# Editing a nanobody against ribosomal protein uL6

The target was large ribosomal subunit protein uL6 from *Dehalococcoides mccartyi*.

Target sequence: MSRIGKMPIKVPLGIKVDINGNDVTVKGPKGTLSRSFRPEVTINREGDYLVVAPVGTDKATRAFFGLSRTLLDNMIVGVKDGFDKNLEIVGVGMRADKDGDKVVFKVGFSHSVTVAPPAGITLSVDGTTKVKVSGINKEDVGQMAAEIRSIRKPDHYMGKGIRYAGEYVRIKPGKAIGKGAK

Starting nanobody sequence: QVQLVESGGGMVQPGGSLRLSCAASGFLMKYSYTSWVRRAPGKGPEWVSTIFRSPHITSYADSVKGRFTISRDNAKNTLYLQMNSLKPEDTALYYCARNKDDDNPGVYDHWGQGTQVTVSS

A model of the two together, with the target as the first chain:
């Protein structure tokens, strides 16, 4: 059996965990998360740790075991510290502006595009080109960030668009008219 | 077969509100961009609002921004337009339209028959 995923998950001070079979609820200073885990694993509390164990040795069970450990750890981190995903806007005249809890994007279309954060997500803007997606559910933060990036994906001609912070966008050498980015 | 059926139009005084609905069949709205487009008497079509595949991402014509709200209920496969602070210039036949693709905004491949909105004092 692989040691990946066997490492216990420490329950930090101030984090409350309720386990009812495969239904786990985690409460911390940033909020509360709940999840029903796959029956191929068991989840037990052992002192200050949560232990995820597989119920069998088959390949599918080992995969669910690793995933389940990661998801549970993300719940702990989320309710304790939260998650952020940073985006940046590249292009002359392109910007994001806060409008209440919403963000309005001007990214080269004839009209602006508005993003209203779902429950549990906060959007913030630094300057006019940096957008942060924040929340306690790592999956929800990632999904919202991906949806925002998809409003105007970066092109390979000038790199214009919305990208993840630090995302490499290849710009083709000699950006010629009619050849496009690639 | 793709069908879009609008409802909820009517007569209202200036400053009033209406909520339009568009029931879709033959496709799932959550995988498409869908729009409201209106046609005033004697005029061509005017784009009003679009909702993206994500219901949290929307766009509006300047003439309606702040007054109209587009939304979608994926479980009911239904698009909505909440119209507040209505003006006489909002009088039009309102159509629900499916965008042909996200790379060619303003091109629609399916339309409903429309619902009439009349704003008069």
């Amino acid at each position: 059996m692989s040691r990946i995923g066997k490492m216990p998950i420490k329950v930090p001070l101030g984090i409350k965990v309720d386990i009812n079979g495969n239904d786990v609820t985690v409460k911390g200073p940033k909020g509360t998360l709940s999840r029903s885990f796959r029956p191929e694993v068991t989840i037990n509390r052992e002192g200050d740790y949560l232990v995820v164990a597989p119920v069998g040795t088959d390949k599918a069970t080992r995969a669910f075991f690793g995933l389940s450990r990661t998801l549970l750890d993300n719940m702990i981190v989320g309710v304790k510290d939260g998650f952020d995903k940073n985006l940046e806007i590249v292009g002359v005249g392109m910007r994001a502006d806060k409008d209440g809890d919403k963000v309005v994007f001007k990214v080269g279309f004839s009209h602006s595009v508005t993003v209203a954060p779902p429950a549990g997500i906060t959007l913030s803007v630094d300057g006019t080109t940096k957008v942060k997606v924040s929340g306690i559910n790592k999956e929800d933060v990632g999904q919202m960030a991906a949806e925002i990036r998809s409003i105007r994906k970066p092109d390979h001609y000038m790199g214009k668009g919305i990208r993840y912070a630090g995302e490499y966008v290849r710009i083709k050498p000699g950006k010629a008219i009619g050849k496009g980015a690639k | 077969q793709v069908q879009l059926v609008e409802s909820g139009g009517g007569m209202v005084q200036p400053g009033g509100s209406l909520r339009l609905s568009c029931a879709a069949s033959g496709f799932l709205m959550k995988y498409s961009y869908t729009s409201w487009v209106r046609r005033a008497p004697g005029k061509g079509p005017e784009w009003v609002s679009t909702i993206f595949r994500s219901p949290h991402i929307t766009s509006y014509a300047d003439s309606v921004k702040g007054r109209f709200t587009i939304s979608r209920d994926n479980a009911k496969n239904t698009l909505y337009l909440q119209m507040n602070s209505l003006k006489p210039e909002d009088t039009a036949l309102y159509y629900c339209a499916r965008n042909k693709d996200d790379d060619n905004p303003g091109v629609y491949d399916h339309w409903g028959q429309g619902t009439q909105v009349t704003v008069s004092s």

All structures, and all judgments of how an edit affected binding, were computed rather than measured.

## S54Y/I57T

In the binder's CDR2, S54 hydrogen-bonded to target E147, while I57 rested against target V115, E147 and I151. The calculation strongly disfavored S54Y/I57T, and the starting design remained the template. The variant could not be placed reliably on the target. Crowding at 54 or lost hydrophobic surface at 57 could have been responsible.

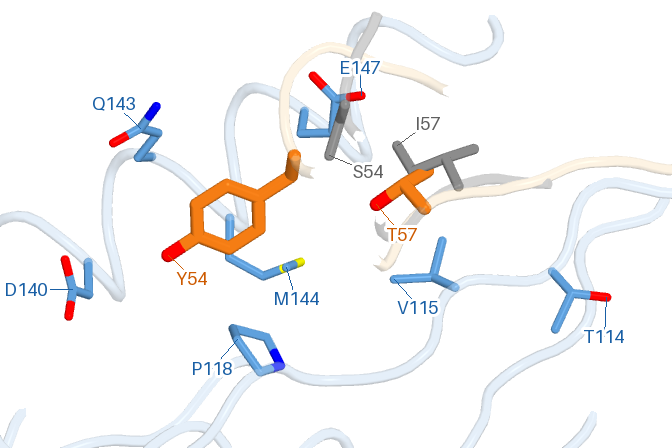
S54Y/I57T near target V115, M144 and E147, with old side chains gray, new ones orange and target residues blue. These views use one predicted model apiece and draw its polar contacts as dashes; some don't hold up in repeat predictions, and the text doesn't count them.

## H56Y

Binder H56 formed a backbone-to-backbone hydrogen bond with target A116 and lay against target P118 and M144. Predicted binding was stronger with H56Y, which entered the template. Tyrosine kept the same partners, so its larger ring probably covered the nonpolar proline and methionine better.

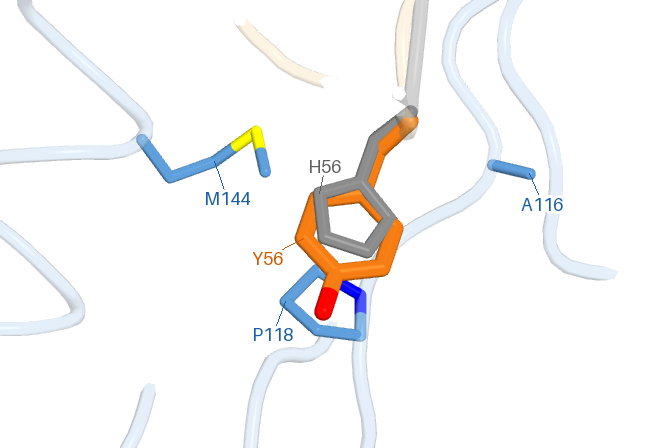
H56Y beside target A116, P118 and M144.

## S32Y/Y56R/Y108F

Of the binder residues changed in S32Y/Y56R/Y108F, only Y56 had consistently touched the target, at A116, P118 and M144. The variant came out far behind in the prediction. R56 retained the backbone bond and target P118 but lost M144. A charged chain may have suited this patch poorly, although the other edits could have contributed.

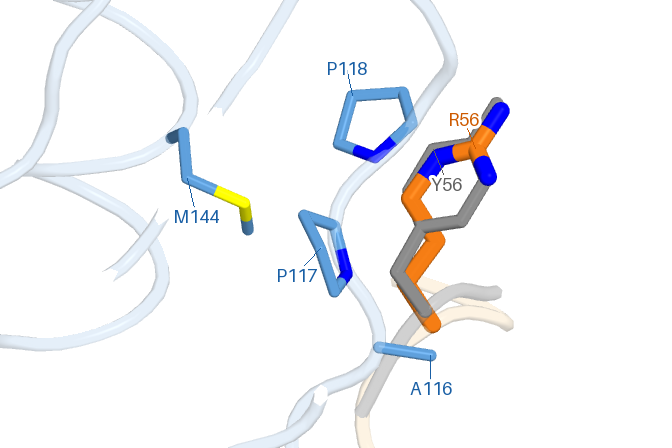
Y56R with target A116, P117, P118 and M144.

## Y31N/S32H/P105L

Y31N/S32H/P105L altered two CDR1 residues and a CDR3 proline, none in sustained contact with the target. The calculation favored the combination, and all three edits were carried forward. Only L105 gained a partner, target H111. This added packing was a plausible cause, but the trial did not isolate it.

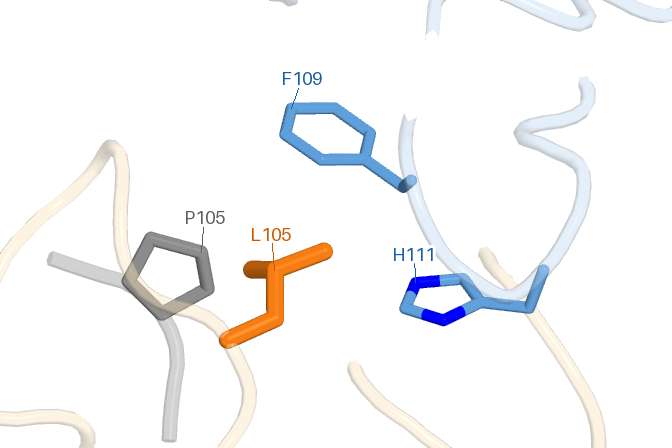
P105L near target F109 and H111.

## F52E/S59Q

Binder F52 sat against target V113 and I151, while S59 grazed target H111, S112 and V113. With F52E/S59Q, predicted binding was much weaker, and the template was kept. E52 only brushed V113, which Q59 now contacted. Binder T58 gained a hydrogen bond to the backbone of target T114, but binder I57 lost target V115. Placing a carboxylate beside nonpolar side chains was probably costly.

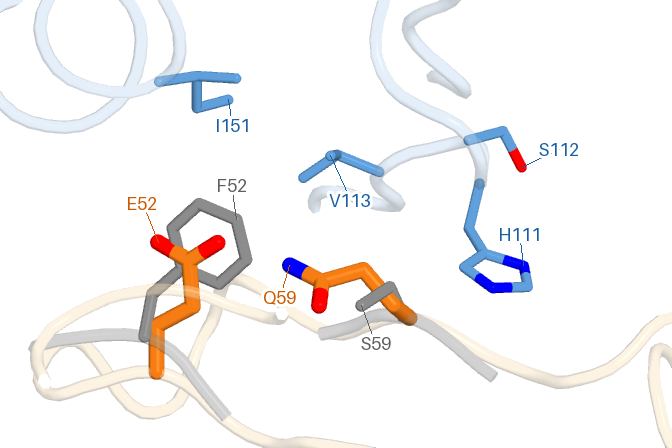
F52E/S59Q among target H111, S112, V113 and I151.

## Y56R

Y56R alone replaced the ring lying on target P118 and M144. The variant was predicted to bind more weakly. Arginine preserved both contacts and the bond to target A116, and binder S59 gained hydrogen bonds to target H111 and S112. The penalty therefore seemed to reflect the quality of the packing, with a flexible, charged chain fitting less well than a flat ring.

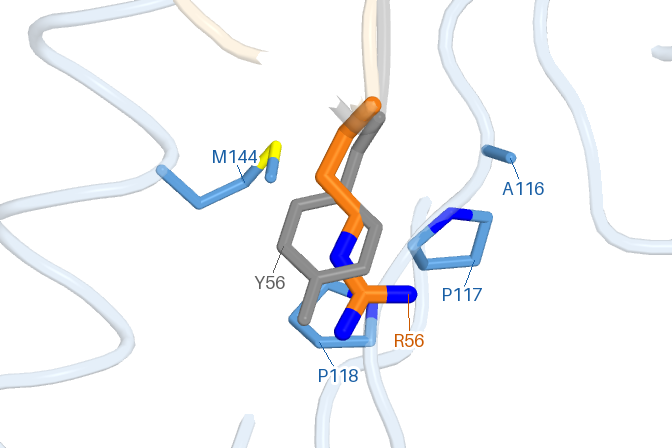
Y56R beside target A116, P118 and M144.

## D103E

D103E lengthened a CDR3 side chain that had skimmed target F109. Predicted binding was essentially unchanged, so the edit was not retained. E103 formed a salt bridge with target K182, and binder S59 bonded to the backbone of target S112. As the last residue of the chain, K182 may have been too mobile to offer much.

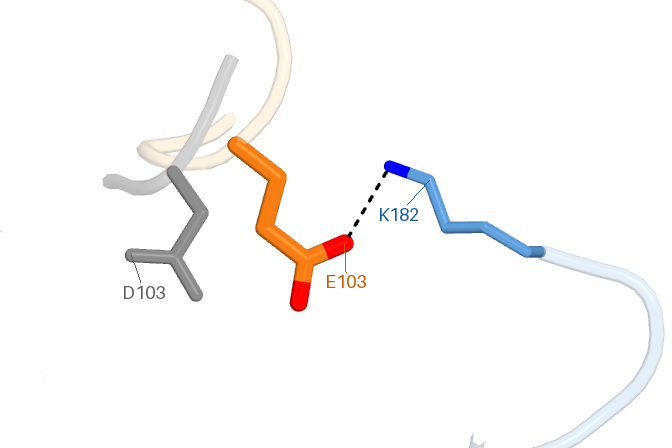
D103E with target K182.

## M29L

M29L exchanged hydrophobic residues at a CDR1 position with no lasting target contact. The calculation showed no clear preference, and the template kept methionine. L29 also stayed off the interface, consistent with the neutral result, although binder S59 again bonded to the backbone of target S112.

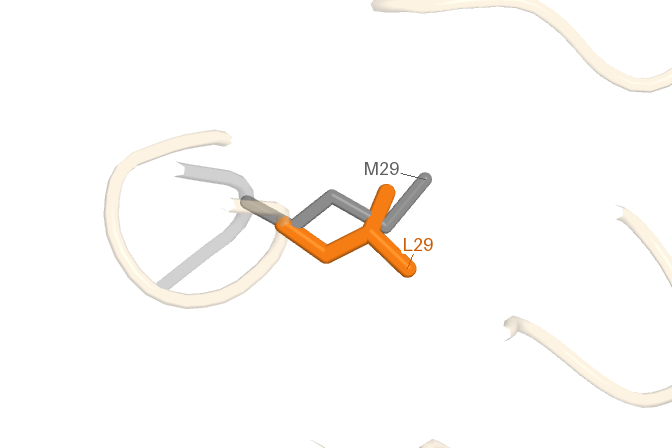
M29L, with no target residue near enough to draw.

## I57Y/T58S/L105H

Binder I57 contacted target V115, E147 and I151, T58 paired backbones with target T114, and L105 leaned on target H111. I57Y/T58S/L105H fell far behind the template in the prediction. No dependable binding geometry emerged, so contacts could not explain the loss. One possibility was that tyrosine was too bulky for the site occupied by I57.

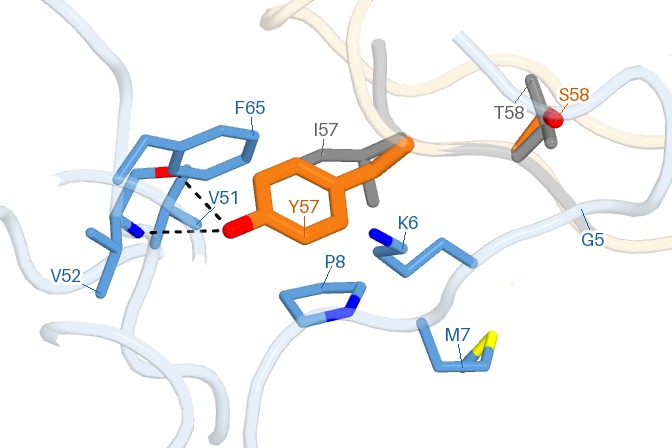
I57Y/T58S, with the old binder superimposed on the new pose, near target M7, P8, V51 and F65.

## Y56H/L105I/V107D

Binder Y56 covered target P118 and M144, L105 met target H111, and V107 had no regular partner. Y56H/L105I/V107D was slightly disfavored by the calculation. H56 and I105 kept their predecessors' contacts, D107 made none, and binder S59 added hydrogen bonds to target H111 and S112. The small loss agreed with the earlier preference for tyrosine at 56, without proving that cause.

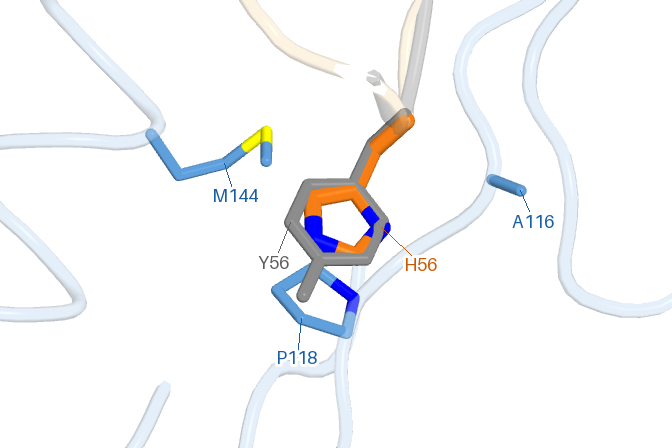
Y56H next to target A116, P118 and M144.

## F52L/G106Y

F52L/G106Y shrank the binder side chain touching target V113 and I151 and replaced a CDR3 glycine that had no persistent contact. This design was predicted to bind more tightly and became the template.

Y106 settled against target S110 and H111, hydrogen-bonding to both the backbone and the side chain of H111. Binder S59 also bonded to the backbone of target S112. Because L52 kept only a glancing contact with I151, the gain more likely came from tyrosine, which combines a packing surface with a hydrogen-bonding hydroxyl.

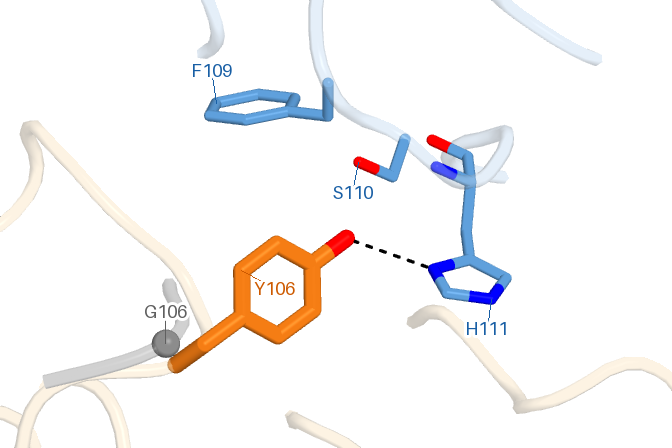
G106Y alongside target F109, S110 and H111.

## Y33S/D102M/Y106F

Binder Y33 and D102 lightly touched target S150 and F109, respectively, while Y106 engaged target S110 and H111. Predicted binding was far weaker after Y33S/D102M/Y106F. F106 lost the hydrogen bonds and scarcely reached S110, S33 left the interface, and binder L105 moved from target F109, its partner in this template, to H111. New contacts between M102 and target S150 and I151 did not compensate. The missing hydroxyl at 106 was a likely contributor.

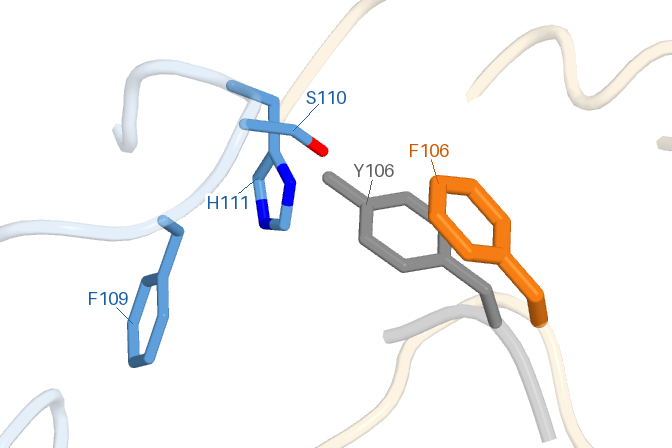
Y106F near target F109, S110 and H111.

## K30R/L105I/V107E

Before K30R/L105I/V107E, binder L105 lay against target F109, whereas K30 and V107 lacked stable contacts. The variant came out behind in the prediction. R30 and E107 remained unengaged, and I105 switched to target H111. Binder Y106 traded packing against target S110 for a hydrogen bond and lost its bond to the H111 backbone, while binder S59 lost target V113. The edits may have nudged CDR3 out of its preferred arrangement.

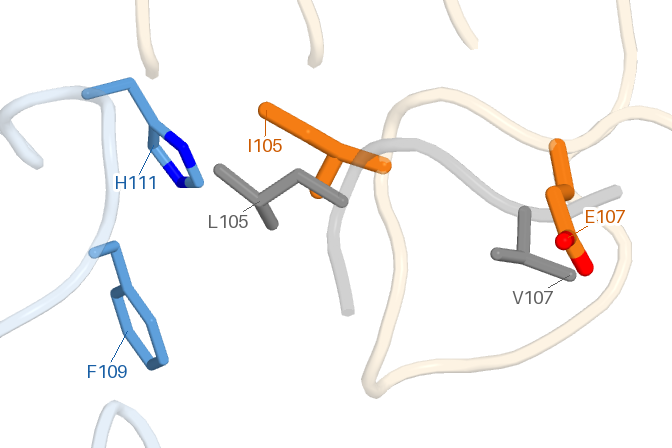
L105I/V107E with target F109 and H111.

## Y56V/I57L/Y106H

Y56V/I57L/Y106H changed the binder residues facing three target patches: P118 and M144; V115, E147 and I151; and S110 and H111. The calculation disfavored it by a wide margin. The binder shifted, V56 lost P118, and H106 disengaged, although L57 kept its partners. Binder W47 also lost target H111 amid other rearrangements. Removing both tyrosines probably weakened two anchors at once.

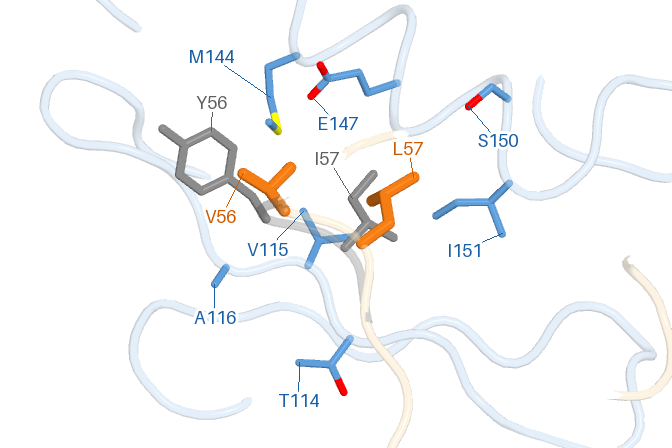
Y56V/I57L near target V115, A116, M144, E147 and I151.

## L52F/Y56H

L52F/Y56H restored two starting residues where binder L52 grazed target I151 and Y56 covered target P118 and M144. The result was about level in the prediction, and the template stood. F52 contacted target F109, V113 and I151, while H56 kept the existing partners. Fuller packing at 52 may have offset the smaller ring at 56, which suggested that leucine was not essential to the earlier gain.

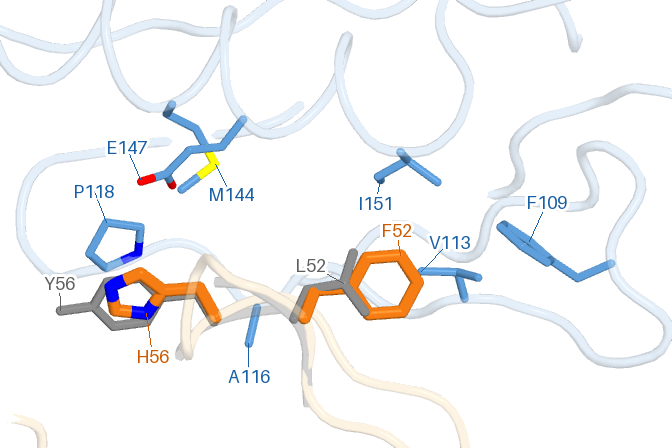
L52F/Y56H among target F109, V113, P118, M144 and I151.

## K30R/D101N/D103Y

Of the binder residues replaced in K30R/D101N/D103Y, only D103 reached the target, marginally, at F109 and R152. Predicted binding hardly changed, and the edits were not adopted. Y103 was just as peripheral, and R30 and N101 found no partners, which probably explained the tolerance. Elsewhere, binder L52 gained packing against target I151, while Y106 lost its packing against target H111.

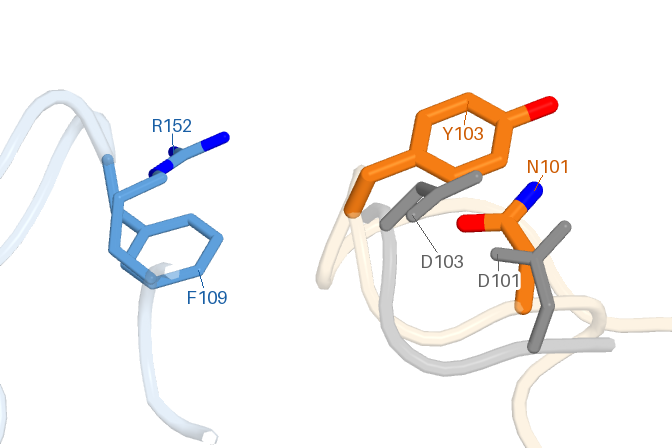
D101N/D103Y near target F109 and R152.

## The design carrying Y31N/S32H/F52L/H56Y/P105L/G106Y

The best design overall was the template established by F52L/G106Y. It had a confidently modelled interface and was predicted to bind far more tightly than the starting nanobody.

Final sequence: QVQLVESGGGMVQPGGSLRLSCAASGFLMKNHYTSWVRRAPGKGPEWVSTILRSPYITSYADSVKGRFTISRDNAKNTLYLQMNSLKPEDTALYYCARNKDDDNLYVYDHWGQGTQVTVSS

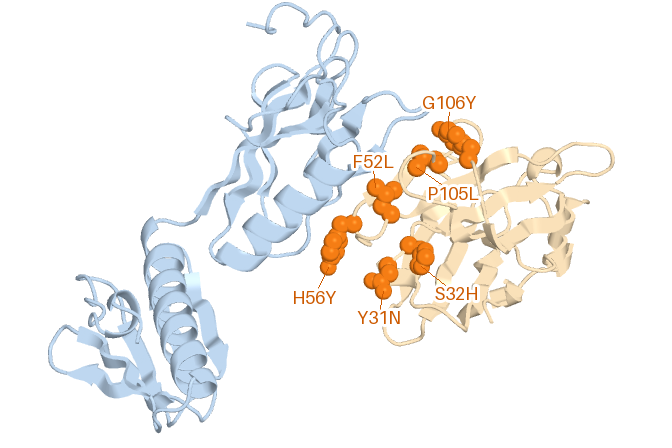
The final complex, with the target pale blue, the binder pale orange and side chains differing from the start as orange spheres.

The predictions favored a binder whose CDR2 ran along the target's backbone, with positions 56, 58 and 59 bonding to target A116, T114 and S112. Position 56 did best with an aromatic ring, preferably tyrosine, over target P118 and M144. Favored designs also kept a small polar S54 at target E147 and an aliphatic I57 against target V115 and I151, though neither was tested alone. Position 52 accommodated hydrophobic leucine or phenylalanine.

At target F109 to H111, the predictions favored binder L105 for nonpolar packing and Y106 for both packing and hydrogen bonds, alongside framework W47. They disfavored arginine at 56 and combinations that put a charge at 52, placed tyrosine at 54 or 57, or removed it from 106. A peripheral salt bridge brought no predicted benefit.